The surface this binder covers is a helical stretch rich in tyrosines and other hydrophobic side chains, together with neighboring strands and loops that carry many charges. It belongs to N-alpha-acetyltransferase 30 from Saccharomyces cerevisiae.

Target sequence: MEIVYKPLDIRNEEQFASIKKLIDADLSEPYSIYVYRYFLNQWPELTYIAVDNKSGTPNIPIGCIVCKMDPHRNVRLRGYIGMLAVESTYRGHGIAKKLVEIAIDKMQREHCDEIMLETEVENSAALNLYEGMGFIRMKRMFRYYLNEGDAFKLILPLTEKSCTRSTFLMHGRLAT

The starting design, a three-helix minibinder of 68 residues: QIKDEEEFQEKLDEFHKKSNEKFEEYIEETGGSFKSFLRLFEKMLDKFLKSQDVSPEEFLDFLIKQSQ

The two are predicted to dock like this:
């Protein structure tokens, strides 16, 4: 196993198809293909893939991370980790962690002020991963009315413009 | 039936801005997931394409051309 990480090549149709397949594996019903194409076209530089150079198919992604980045309330630049997928036979080897580290580094170089994501409260592996990288729990979302499990909204502040700096640091800490 | 790509791109940019505002509202205010937002986004995009008299196939071709 020799894992190589590289940015999406937006011109590579095989990479596009493989990213779609990885994401679809976690869905009960796939989105229309133009939804995937639209999102990947908007932020192609914020999508990374993992490949195994020693596999029988070394050009086929076995992991991907898809992010977006936009102004938030016209005062800061906010990144969002939308999707993270690793093929089931490749899990437990730190691939997800590396993909997240690469995406954070890229968004930081693009002058992102903060990065957000959500994960289910019961996903202790994901919580350990993100909190170990410096993400903090911003909010618990109660989602039973959406027929979804509860989730934490996590945020990684990167600059002084981040909303968590003004909320948490100036007004004290949550009860500890 | 994209007759003027520059004009269509301007309309698409307006749609993108609106969809981004909806993303913030949906995620921040309702606590919805990114995955469930994509279902809403798919419906919004379908309505937009219909309003422009553009088929899903034409739109896909337009997007592929832009990535080349």
């Amino acid at each position: 196993m020799e894992i190589v990480y590289k940015p999406l090549d937006i011109r590579n149709e095989e990479q596009f198809a493989s990213i779609k397949k990885l994401i679809d594996a976690d869905l009960s019903e796939p989105y229309s293909i133009y939804v995937y194409r639209y999102f990947l076209n908007q932020w192609p530089e914020l999508t990374y893939i993992a490949v195994d150079n020693k596999s029988g198919t070394p050009n086929i992604p076995i992991g991907c991370i898809v992010c977006k980045m936009d102004p938030h309330r016209n005062v800061r630049l906010r990144g969002y980790i939308g999707m993270l997928a690793v093929e089931s036979t490749y899990r437990g080897h730190g691939i997800a962690k590396k993909l997240v580290e690469i995406a954070i580094d890229k968004m930081q170089r693009e002058h992102c002020d903060e990065i957000m994501l959500e994960t289910e409260v019961e996903n202790s592996a994901a919580l350990n991963l993100y909190e170990g990288m410096g993400f903090i729990r911003m909010k618990r979302m109660f989602r039973y009315y959406l027929n979804e499990g509860d989730a934490f909204k996590l945020i990684l502040p990167l600059t002084e413009k981040s909303c968590t700096r003004s909320t948490f640091l100036m007004h004290g800490r949550l009860a500890t | 039936q994209i007759k003027d790509e520059e004009e269509f791109q301007e309309k698409l940019d307006e749609f993108h801005k609106k969809s981004n505002e909806k993303f913030e509202e949906y995620i921040e205010e309702t606590g919805g997931s990114f995955k469930s937002f994509l279902r809403l986004f798919e419906k919004m995009l379908d309505k937009f394409l219909k309003s422009q008299d553009v088929s899903p196939e034409e739109f896909l071709d337009f997007l592929i051309k832009q990535s080349q």

All structures and binding outcomes here are computational estimates, and none has been measured.

At the start, the binder's second helix lays F34, L38, F41 and L45 across a patch that includes target Y31, Y34, V35, Y38, F39 and M83. Its first helix reaches target K68, R78 and K153, and its third covers target Y34 and R37. Each mutant is built on and compared with the current lead, initially the starting design.

What happens with E to Q at position 28 and L to K at position 38?

The modelled interaction gets far weaker, and the binder cannot be placed reliably. Binder E28 had a salt bridge to target R78, which neutral glutamine cannot form, and binder L38 lay against target Y31, F39 and M83. Burying a lysine there is probably costly, though either swap could be responsible.

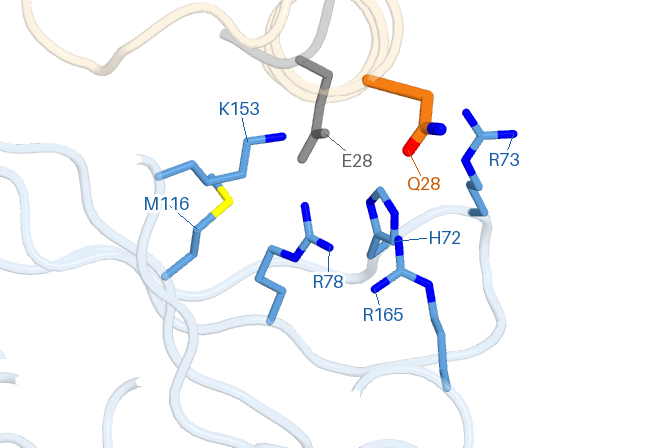
E to Q at position 28, with the old side chain gray, the new one orange, and target residues including H72, R78 and K153 blue. Each close-up shows one of several predicted models, with close polar atoms joined by dashes; a bond that most other predictions lack is treated as absent in the text.

How about F to L at position 15, N to W at 20, G to F at 31 and F to I at 59?

This mutant is predicted to bind far worse, with no dependable pose. Binder N20 had a hydrogen bond to target K68, and binder F59 rested on target Y34 and Y38, while positions 15 and 31 only grazed the surface. Added bulk and lost aromatic contact are both plausible causes.

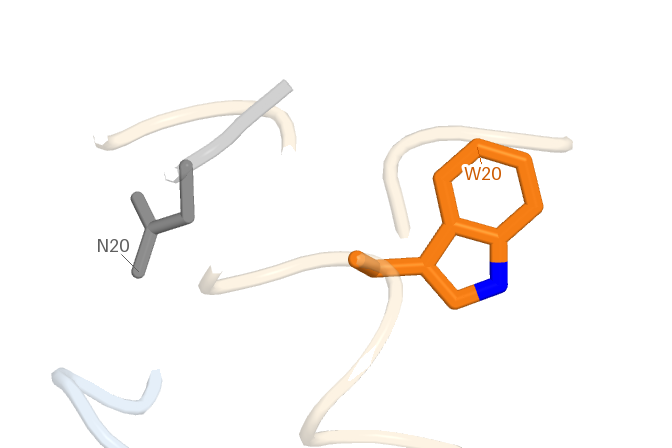
N to W at position 20, with the old binder overlaid on the new pose and no target residue near enough to draw.

What comes of H to L at position 16, N to Q at 20, E to Q at 24 and L to S at 38?

The modelled interaction weakens, and the binder shifts. Position 16 loses its hydrogen bond to target Y38, position 20 loses its bond to target K68, and binder Q24 settles against target H72. The small, polar serine at 38 hardly reaches target Y31 and V35, which may leave the hydrophobic patch poorly filled.

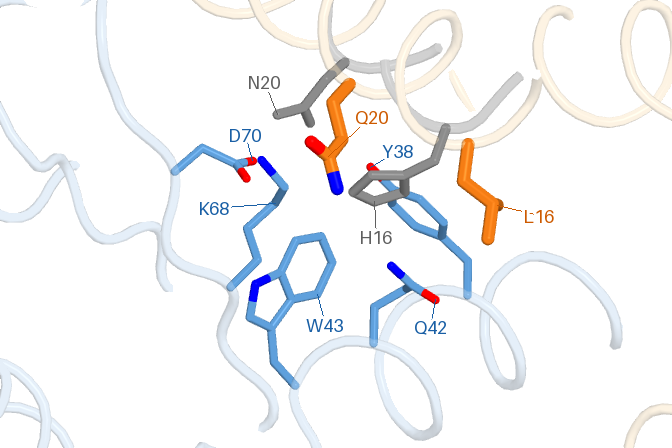
N to Q at position 20 and H to L at 16, with target Y38, Q42, W43, K68 and D70.

And if H to L at position 16 and L to S at 38 come with F to P at 34 and I to F at 64?

Predicted binding is far worse, and no trustworthy arrangement emerges. The additional swaps remove binder F34, which covered target Y80, G82 and M83, and binder I64, which touched target R37. Proline offers no aromatic face and restricts the backbone, but its share of the damage is unknown.

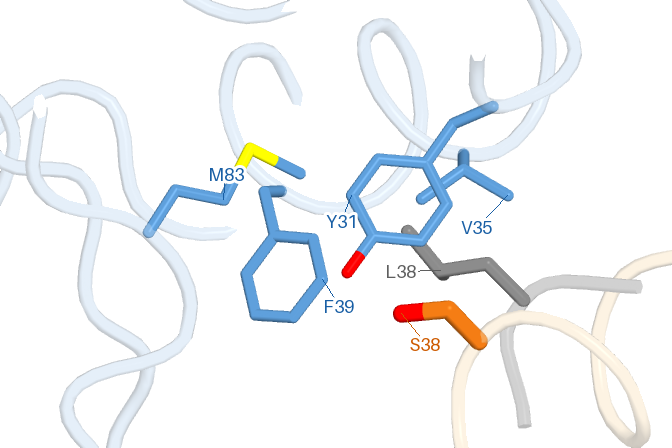
L to S at position 38, with target Y31, V35, F39 and M83.

What follows from F to Y at position 15, I to Q at 27, T to L at 30 and E to R at 42?

The modelled interaction is far weaker, leaving the pose uncertain. Positions 15 and 30 were marginal contacts, and binder I27 had a backbone hydrogen bond with target K153. Binder E42 bonded to both the backbone and side chain of target S32, an acceptor role that arginine is unlikely to fill.

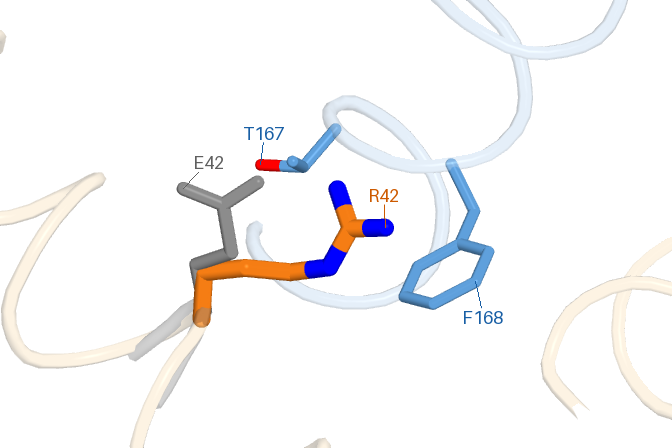
E to R at position 42, with target T167 and F168 and the old binder overlaid on the new pose.

What does G to I at position 31 do alone?

It is predicted to bind worse. The isoleucine, in the loop after the first helix, gains contact with target Y144. New hydrogen bonds form along the first helix, but those to target K68 and K153 disappear. The loop may need glycine's small size or backbone freedom.

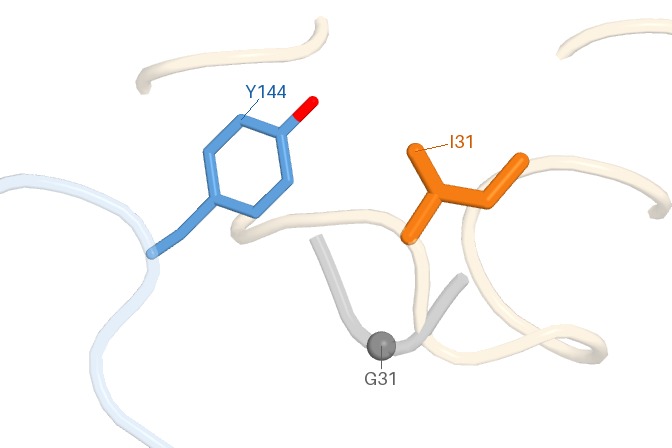
G to I at position 31, with target Y144 and the old binder overlaid on the new pose.

How does the binder take I to V at position 27, T to M at 30, L to F at 60 and Q to Y at 68?

The modelled interaction gets slightly weaker. Binder V27 meets target Y80, binder F60 spreads over target F16, I33 and R37, and positions 30 and 68 gain backbone hydrogen bonds with target Y145 and R11, respectively. Losses elsewhere, including the bond from binder D46 to target Y34, may offset these additions.

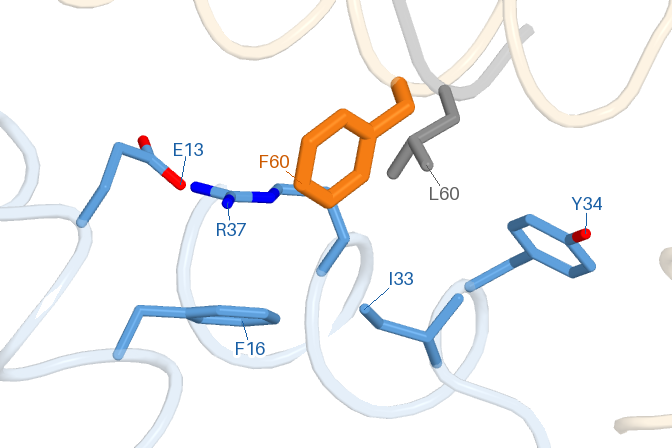
L to F at position 60, with target residues including F16, I33 and R37.

What about L to Q at position 63?

Predicted binding is about the same, and the swap is not kept. This third-helix position still touches target R37 but lets go of target Y38 and N41. Meanwhile, binder N20 takes over from binder H16 in hydrogen bonding to target Y38, which may compensate.

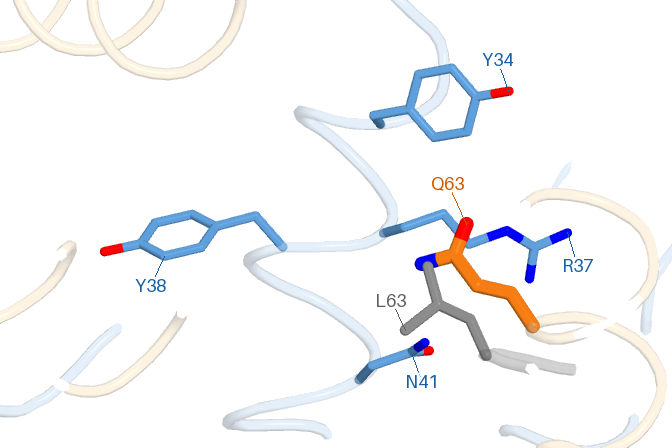
L to Q at position 63, with target Y34, R37, Y38 and N41.

What if L to Q at position 63 joins G to E at 31, S to H at 33 and F to Y at 41?

The combination is predicted to bind worse. Binder E31 gains a salt bridge to target K139, and binder H33 a hydrogen bond to target E118. However, position 41 keeps only target Y38, losing target V35 and F39. Since the swap at 63 was neutral alone, suspicion falls on the others, perhaps the lost glycine or the hydroxyl added to a hydrophobic site.

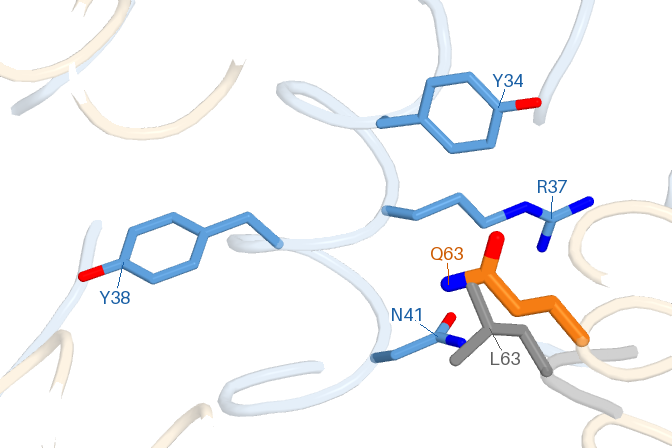
The swap of L to Q at position 63 in this mutant, beside target Y34, R37, Y38 and N41.

How does L to Q at position 63 fare with I to E at 64?

The modelled interaction gets weaker, and the pose moves. Binder Q63 hydrogen bonds to target N41, but position 64 leaves target R37 for target R11 and E13. Repulsion between the new glutamate and target E13 is a reasonable explanation.

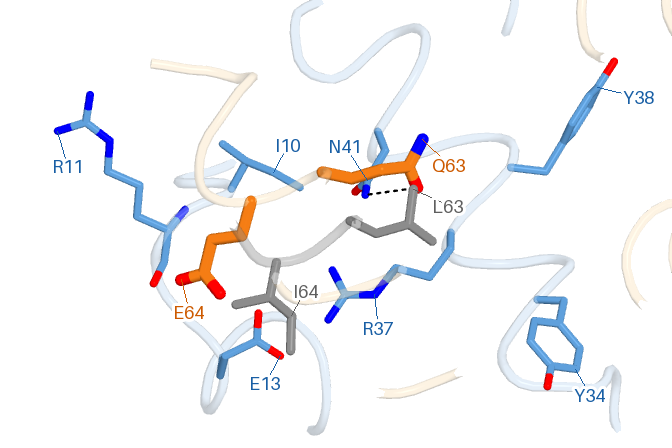
L to Q at position 63 and I to E at 64, with target residues including R11, E13, R37 and N41.

What results from E to Q at position 28 with F to I at 41?

This pair is predicted to bind far worse, and its placement is unreliable. It removes both the charge that paired with target R78 and the ring that spanned target V35, Y38 and F39. Shorter, branched isoleucine may cover that patch poorly, but neither swap is isolated.

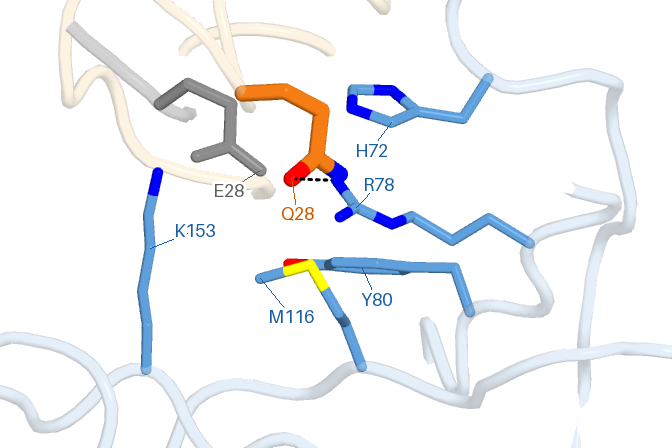
E to Q at position 28, with target residues including R78, Y80 and K153.

What about H to K at position 16 with S to T at 33?

The modelled interaction gets stronger, and this mutant becomes the current lead. Binder K16 keeps contact with target Q42 while giving up histidine's contacts with target Y38 and W43. In the loop, binder T33 rests against target E118, which serine only brushed, and binder F34 gains target K68. Threonine's extra methyl group may improve the fit, although the credit belongs to the pair.

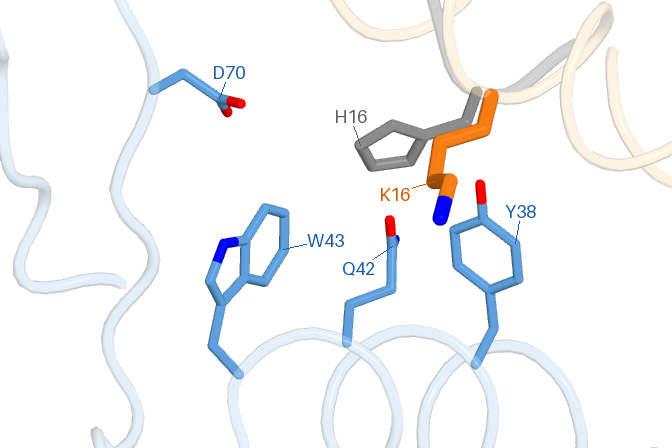
H to K at position 16, with target Y38, Q42, W43 and D70.

What is the effect of R to K at position 39?

Predicted binding is essentially unchanged, so the current lead stays. The lysine still lies against target E29 and Y31, trading arginine's hydrogen bonds to the backbone of target E29 and P30 for a salt bridge with that glutamate. Elsewhere, the bridge from binder E28 to target R78 is lost, and the gains and losses seem to cancel.

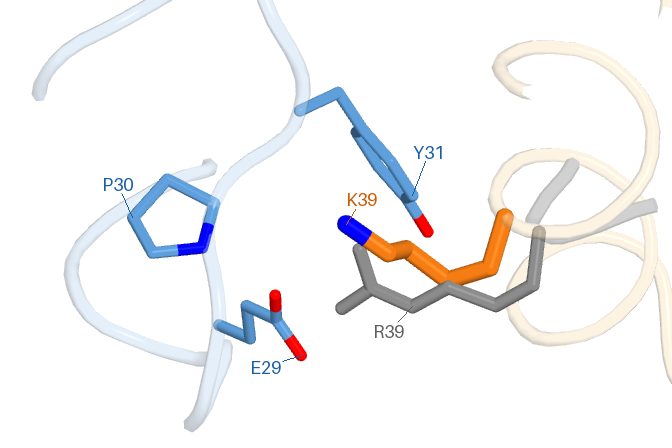
R to K at position 39, with target E29, P30 and Y31.

How do L to M at position 38 and S to A at 67 work together?

The mutant is predicted to bind slightly worse and is set aside. Methionine preserves leucine's contacts with target Y31 and F39, while alanine stays on target I10 and adds a backbone hydrogen bond with target R11. The small cost may arise elsewhere, as binder F41 loses target F39 and binder I64 loses target R37.

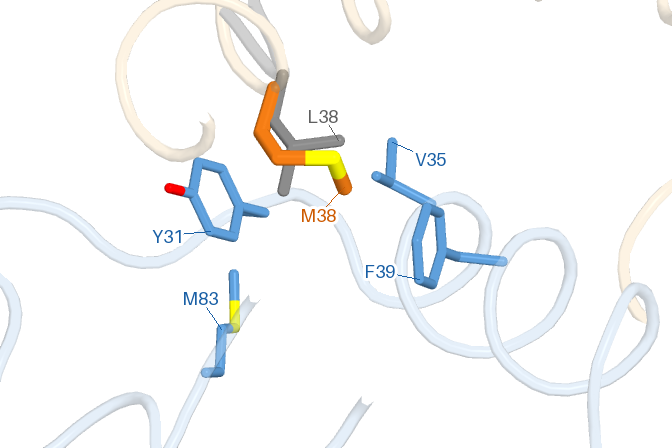
L to M at position 38, with target Y31, V35, F39 and M83.

And L to M at position 38, R to K at 39, L to D at 60 and S to A at 67?

The modelled interaction gets slightly stronger, and all four swaps pass into the current lead. Binder M38, K39 and A67 keep existing contacts, though position 39 now touches only target Y31. Binder D60 stays against target Y34 and R37 and adds a salt bridge to that arginine. The bridge is a plausible source of the gain, since the other swaps brought none earlier, but aspartate is not tested alone.

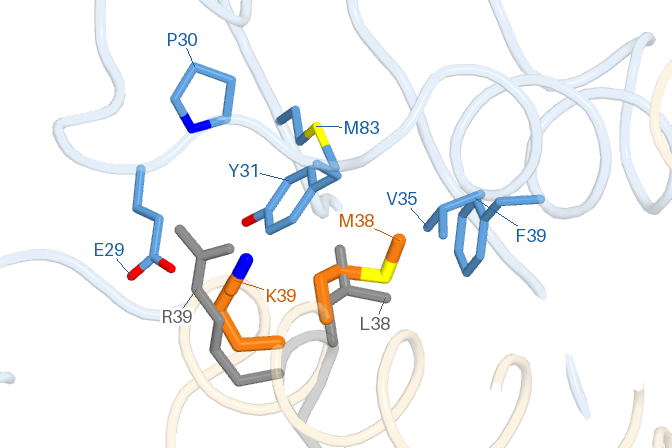
L to M at position 38 and R to K at 39, with target residues including E29, Y31 and F39.

What does N to D at position 20 do?

It is predicted to bind better and becomes the current lead. In the preceding lead, the asparagine only skimmed target W43, K68 and D70. The aspartate sits near target D70, a like charge that would ordinarily be unfavorable, so the contacts do not explain this gain.

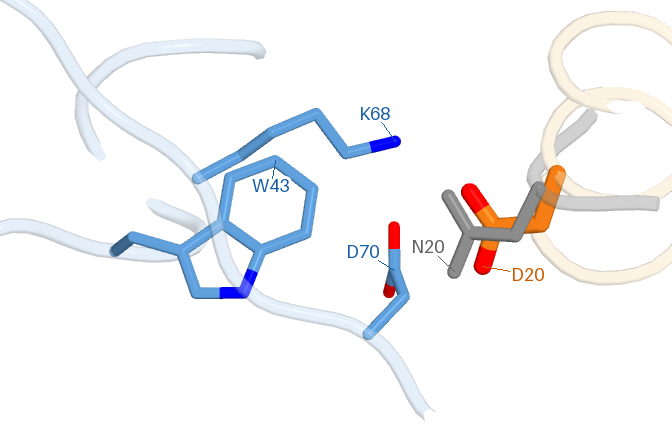
N to D at position 20, with target W43, K68 and D70.

What happens with D to G at position 53?

The modelled interaction holds about level, and the swap is not carried forward. Neither residue makes a lasting contact with the target from this loop between the second and third helices. Some contacts rearrange elsewhere, with no evident net effect.

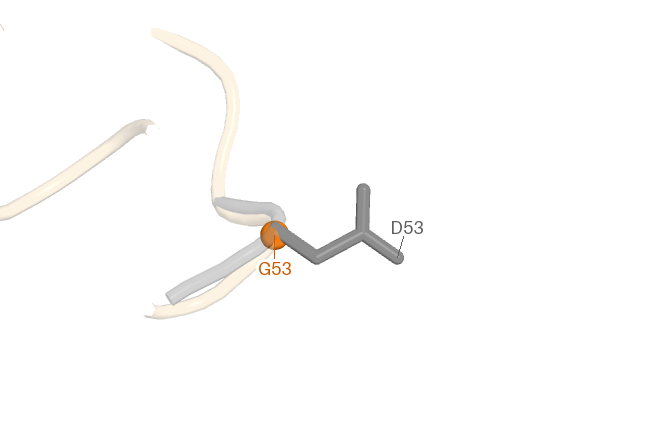
D to G at position 53, with no target residue near enough to draw.

Which design comes out best?

It is the lead carrying H to K at position 16, N to D at 20, S to T at 33, L to M at 38, R to K at 39, L to D at 60 and S to A at 67. It is predicted to bind far better than the start, and its interface is modelled with confidence.

Its sequence: QIKDEEEFQEKLDEFKKKSDEKFEEYIEETGGTFKSFMKLFEKMLDKFLKSQDVSPEEFDDFLIKQAQ

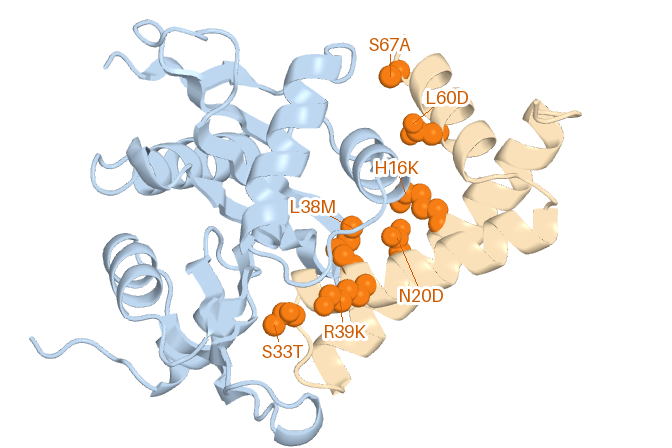
The whole final complex, with the target pale blue, the binder pale orange and the side chains that differ from the start as orange spheres.

What does this target want from a binder?

The predictions favor a hydrophobic face on the second helix: phenylalanine at 34 against target F39, K68, G82 and M83, leucine or methionine at 38 against target Y31 and F39, and phenylalanine at 41 against target V35 and Y38. Binder L45, L49 and F59 extend that cover over target Y34.

Around this core, they favor acidic side chains with matching partners: binder E28 with target R78, binder E42 with target S32, binder D46 with target Y34 and binder D60 with target R37. Lysine at 16 and threonine at 33 are favored as a pair. Aspartate at 20 is the only swap predicted to help on its own, for reasons that remain unclear.

The predictions argue against replacing glycine at 31 with a larger residue. Less firmly, because these swaps came in groups, they disfavor lysine or serine at 38, proline at 34, isoleucine or tyrosine at 41, removing the acid at 28 or 42, and adding one at 64 near target E13. They also caution against gaining contacts at the rim at the expense of those on the central hydrophobic patch.